The target is an SCP2 domain-containing protein from Alphaproteobacteria, and the sequence used here may be one domain of it.

Target sequence: MADLASLVEAIRDRAEALSELGYKVRFDLSDTGEAILLDATGGSVEVGEGTGEADAVLKLSTDTLDKLISGRIGPMMAFSTGRLKVEGSQGVALKLAGLLDKD

Its binding site is formed by helices and the loops beside them. The binder, a 70-residue miniprotein, lays two helices across this surface.

Starting binder: MSRRTRRRLRRLKAFLGRLFARAAREFRASQIEAGYSPAEVRRRSRAHKARVREIQQWFVNEFKEANAND

The site offers nonpolar side chains, including Met76, Met77, Phe79 and Leu94, alongside the polar Ser80 and Gln90 and the charged Arg83 and Asp101. All structures and binding outcomes here are computed predictions, not laboratory measurements. Each variant makes one change to the template, meaning the best design so far, and is compared with it.

## Variant 1: E26N

Problem: Glu26, in the binder's first helix, rests against target Ile73 and Met77 and hydrogen-bonds to the backbone of Gly74. What does the shorter, neutral side chain of E26N do?

Solution: It is expected to hurt greatly, and the template stands. The binder can no longer be placed reliably on the target. Asparagine may be too short to reach the backbone of that loop.

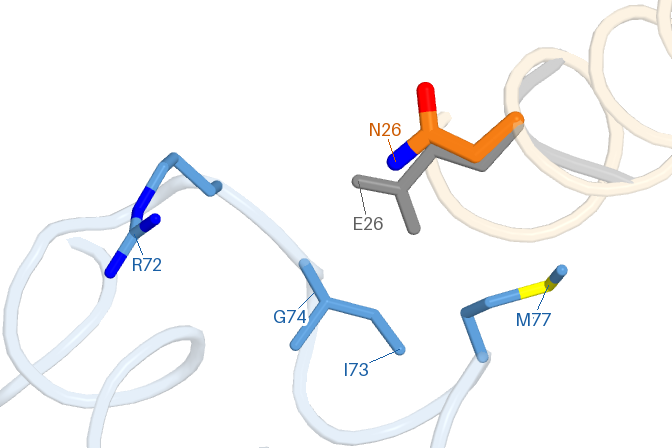
E26N laid onto the template's pose near target Ile73, Gly74 and Met77, with the old side chain gray, the new one orange and target residues blue. Dashes in these pictures mark polar contacts in a single prediction; the description keeps to bonds found in a majority of the models.

## Variant 2: E26G

Problem: E26G removes the side chain that meets target Ile73, Gly74 and Met77. How does the binder fare with none there?

Solution: This too is expected to hurt badly, and Glu26 stays. No dependable binding arrangement emerges. Glycine gives up the side-chain contacts and may also loosen the helix.

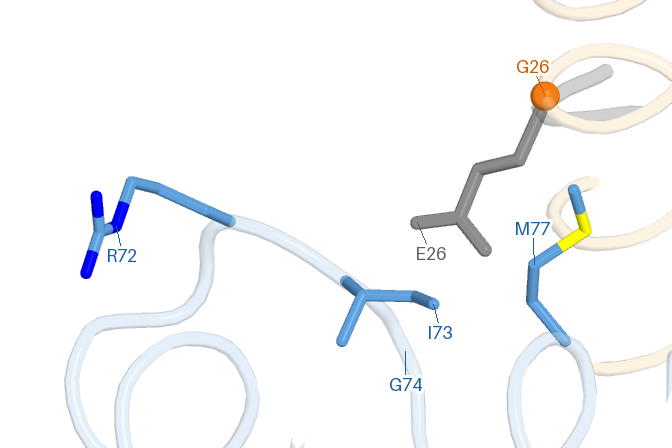
E26G beside target Arg72, Ile73, Gly74 and Met77.

## Variant 3: S30E

Problem: One turn along the first helix, binder Ser30 only grazes target Met77. What follows when S30E adds length and a negative charge?

Solution: The change is expected to help greatly, and it enters the template. Glu30 lies against Met77 and forms a salt bridge with target Arg83. Its methylene groups probably suit the methionine while carrying the carboxylate out to the arginine.

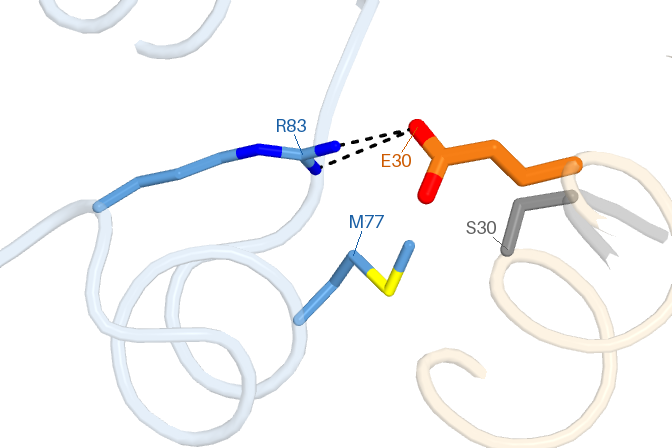
S30E with target Met77 and Arg83.

## Variant 4: E26Y

Problem: With Glu30 in place, E26Y puts an aromatic ring where binder Glu26 touches target Ile73, Gly74 and Met77. How does tyrosine compare?

Solution: It is expected to hurt severely and is set aside. The prediction yields no trustworthy pose. A rigid ring may be unable to fit against the loop and reproduce glutamate's hydrogen bond.

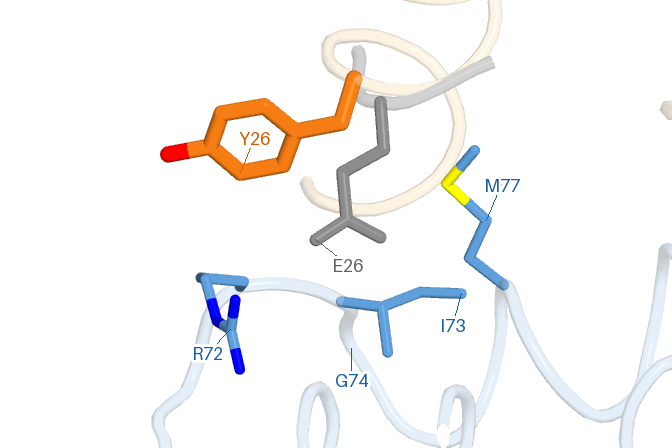
E26Y near target Arg72, Ile73, Gly74 and Met77.

## Variant 5: W58N

Problem: Trp58, in the binder's second helix, leans on target Gln90. What happens when W58N swaps it for a small amide?

Solution: W58N is expected to help and is carried forward. Asn58 has no lasting target contact. Elsewhere, binder Phe15 gains contact with target Ala97, while binder Arg22 loses its salt bridge to Asp101. Removing bulk may let the binder settle differently, though the contacts do not clearly explain the gain.

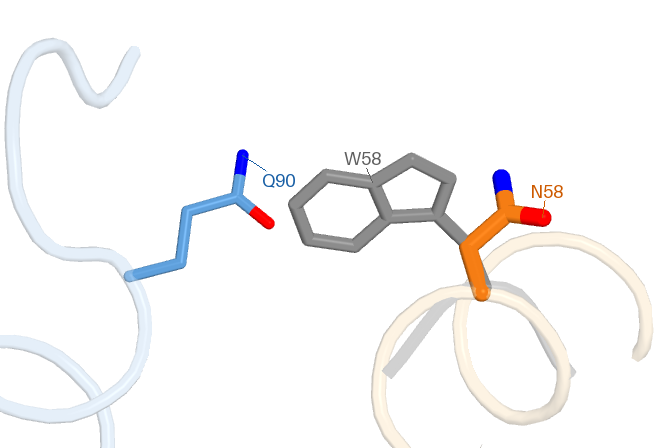
W58N with target Gln90.

## Variant 6: E62L

Problem: Binder Glu62, a turn further along, just brushes target Gln90. What is the effect of making it nonpolar with E62L?

Solution: Little difference is expected, so the template keeps Glu62. Leucine touches Gln90 just as lightly, and binder Asn58 gains a hydrogen bond to that residue. The leucine probably buries too little surface to matter.

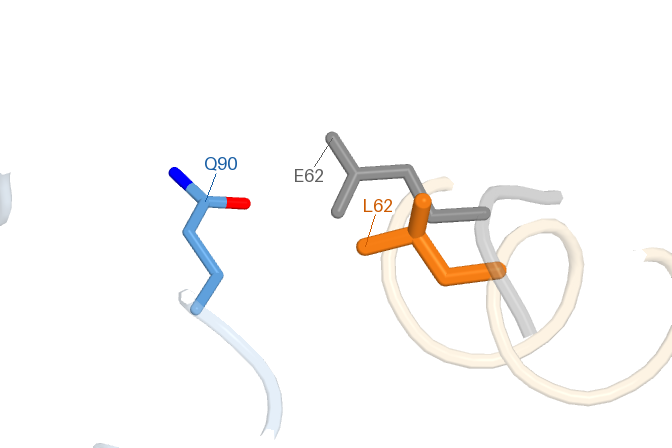
E62L beside target Gln90.

## Variant 7: Q56D

Problem: Gln56, in the binder's second helix, makes only glancing contact with target Met76. What does Q56D, shorter and acidic, bring?

Solution: It is expected to hurt greatly and is dropped. The binder has no reliable placement, a result the slight original contact does not explain. Aspartate may weaken the helix or put an unwelcome charge near the nonpolar Met76.

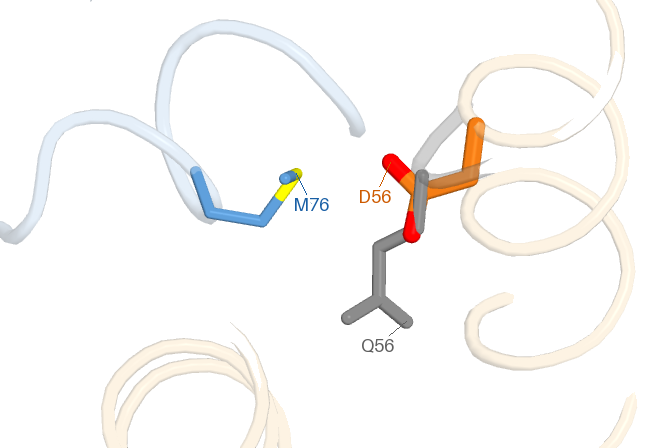
Q56D laid onto the template's pose near target Met76.

## Variant 8: E26R

Problem: E26R keeps a long side chain where binder Glu26 meets target Ile73, Gly74 and Met77, but reverses its charge. What results?

Solution: Arginine is expected to hurt badly, leaving the template as it is. Again no convincing pose appears. Length alone seems insufficient: glutamate can accept a hydrogen bond from a backbone NH, whereas arginine's side chain is a donor.

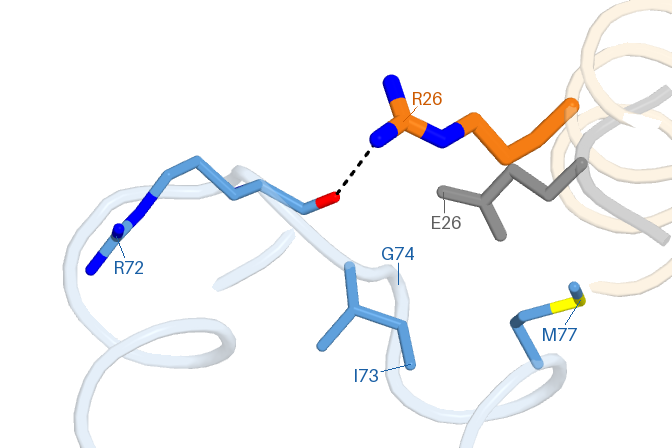
E26R with target Arg72, Ile73, Gly74 and Met77.

## Variant 9: K64R

Problem: Lys64, late in the binder's second helix, has no persistent contact with the target. Does K64R, one positive residue for another, alter anything?

Solution: It is expected neither to help nor to hurt, and Lys64 remains. Arg64 also stays clear of the target, which likely explains the indifference.

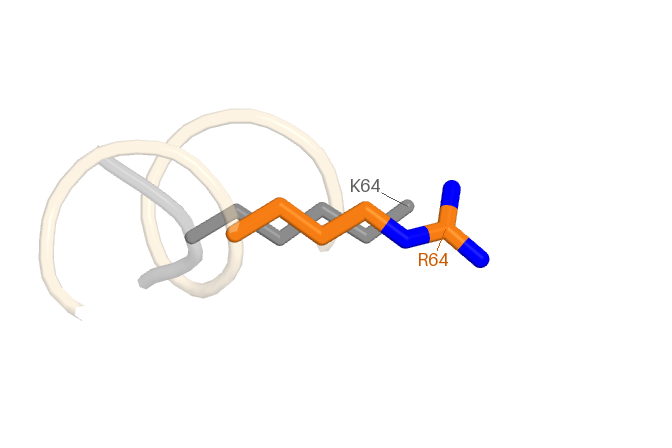
K64R, with no target residue close enough to be drawn.

## Variant 10: A23G

Problem: Ala23, in the binder's first helix, nestles against target Met76 and Met77. What happens when A23G removes its methyl group?

Solution: The removal is expected to hurt greatly and is not kept. Gly23 hardly reaches Met77 and loses Met76. Binder Phe20 now lies against Met76 and binder His48 against Ser80, while Phe15 leaves target Ala97. The methyl probably fills a small space between the methionines and steadies the helix.

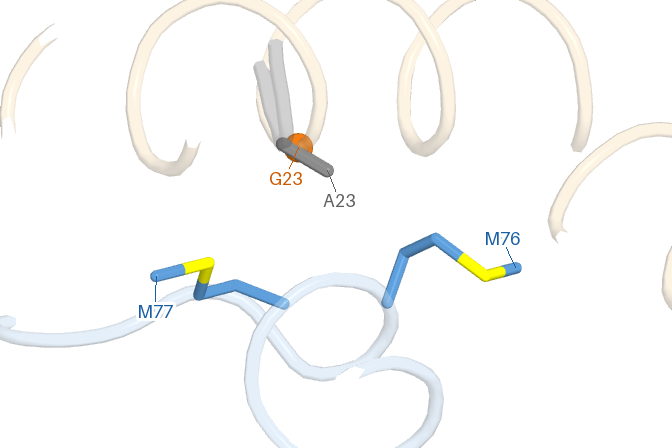
A23G with target Met76 and Met77.

## Variant 11: F15V

Problem: Phe15, earlier in that helix, covers target Leu94, Ala97 and Gly98. How does the smaller side chain of F15V perform?

Solution: Predicted binding is about the same, and the template retains Phe15. Val15 only skims Leu94 and Gly98. However, binder Leu12 now meets Leu94, binder Leu19 meets Asp101, and Arg22 regains its salt bridge. These neighbours may make up for the missing ring.

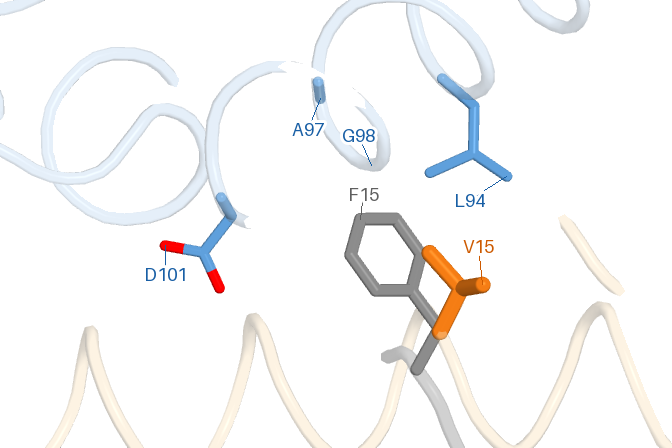
F15V near target Leu94, Ala97, Gly98 and Asp101.

## Variant 12: G17E

Problem: Gly17 sits in the binder's first helix without any regular target contact. What comes of G17E, which supplies a charged residue better suited to helices?

Solution: No real effect is expected, so Gly17 stays. Glu17 finds no partner on the target either, and any stiffening of the helix apparently counts for little.

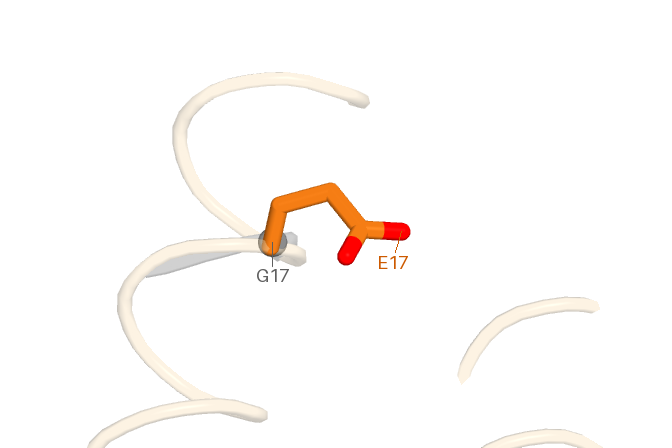
G17E, with no target residue near enough to be shown.

## Variant 13: F59V

Problem: Phe59, in the binder's second helix, presses on target Phe79, Gln90 and Leu94. What does trimming it with F59V do?

Solution: The trim is expected to help, and this variant becomes the template. Val59 sits against target Gln90 and Gly91. Binder Phe15 trades Ala97 and Gly98 for target Lys95, Leu19 reaches target Leu94, and Arg22 again pairs with Asp101. A compact side chain may let both helices seat better. The salt bridge alone is an unlikely cause, since it also returns with F15V, to no net benefit.

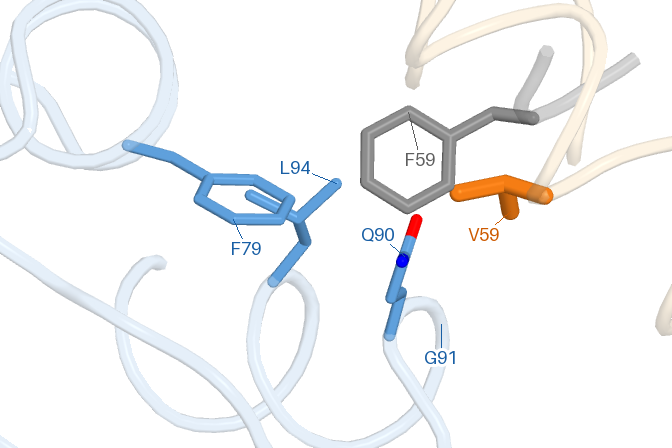
F59V among target Phe79, Gln90, Gly91 and Leu94.

## Variant 14: V59N

Problem: Binder Val59 now contacts target Gln90 and Gly91. How does V59N, similar in size but polar, compare?

Solution: It is expected to hurt, so valine stays. Asn59 hydrogen-bonds to the backbone of Gly91 but loses valine's packing. That bond probably does not repay the cost of stripping water from the amide.

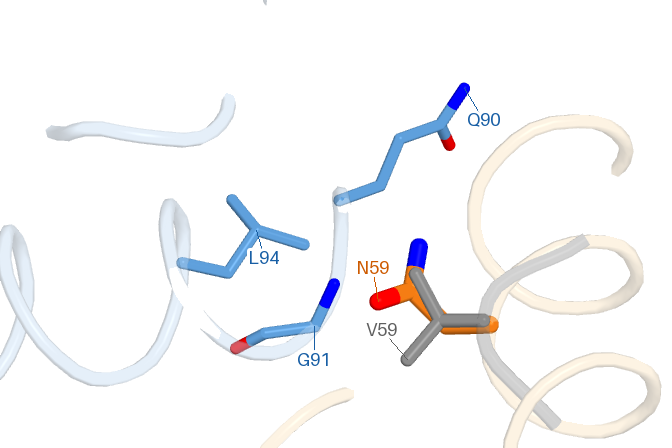
V59N near target Gln90, Gly91 and Leu94.

## Variant 15: H48N

Problem: His48, in the binder's second helix, hydrogen-bonds to target Ser80. What happens when H48N replaces its ring with an amide?

Solution: The swap is expected to be roughly neutral, and His48 is retained. Asn48 also bonds to Ser80, suggesting that either polar group can do this job.

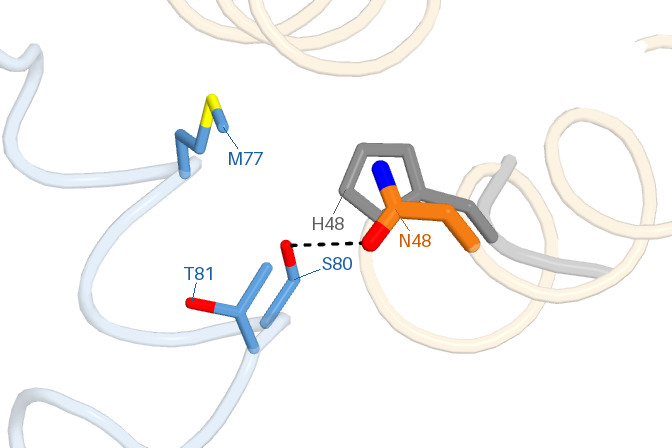
H48N with target Met77, Ser80 and Thr81.

## Variant 16: A23F

Problem: A23F offers a large nonpolar ring where binder Ala23 meets target Met76 and Met77. How do the methionines receive it?

Solution: Phenylalanine is expected to hurt severely, and Ala23 stays. The binder cannot be positioned with confidence. Taken with the glycine result, this suggests a space that fits a methyl group but cannot hold a ring.

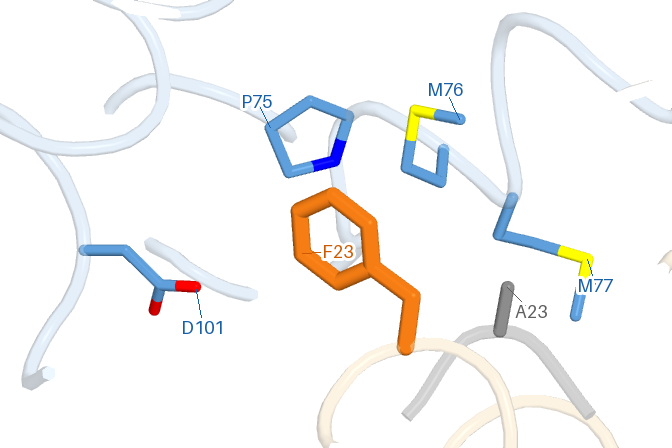
A23F near target Pro75, Met76, Met77 and Asp101.

## The resulting design

The best design overall is variant 13, which carries S30E, W58N and F59V. Together, these changes are expected to help greatly relative to the start, and the interface is predicted with confidence.

Final binder: MSRRTRRRLRRLKAFLGRLFARAAREFRAEQIEAGYSPAEVRRRSRAHKARVREIQQNVVNEFKEANAND

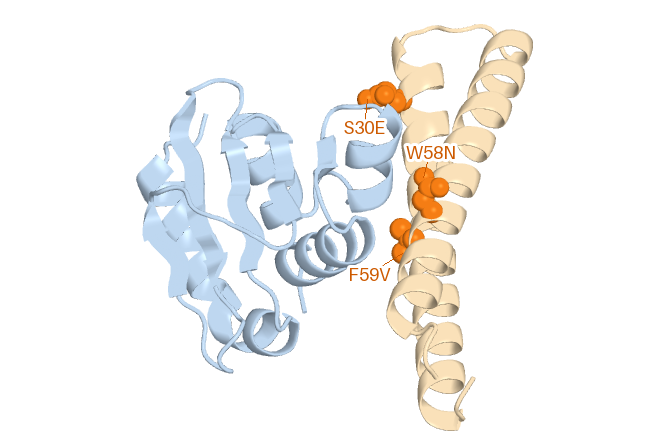
The whole final complex, with the target pale blue, the binder pale orange and the side chains that differ from the start as orange spheres.

On the binder's first helix, the predictions favor alanine at 23 against target Met76 and Met77, glutamate at 26 reaching the Gly74 backbone, and glutamate at 30 spanning Met77 and Arg83. Binder Leu19 and Phe27 add nonpolar packing, and Arg22 links target Gly71 and Asp101, though no variant tests these three.

On the second helix, they favor compact, nonpolar valine at 59 against target Gln90 and Gly91, and asparagine over tryptophan at 58. Either histidine or asparagine at 48 can partner target Ser80. The untested binder residues Arg51, Val52 and Ile55 together cover Met76, Phe79 and Ser80. Binder Glu62 hydrogen-bonds to target Ser89, Gln90 and Gly91 in the final model, although leucine does as well there in an earlier template. Positions 15, 17 and 64 each tolerate the one change tried.

The predictions disfavor replacing binder Glu26, either removing or greatly enlarging the side chain at 23, placing aspartate at 56, and using a bulky ring or a polar amide at 59.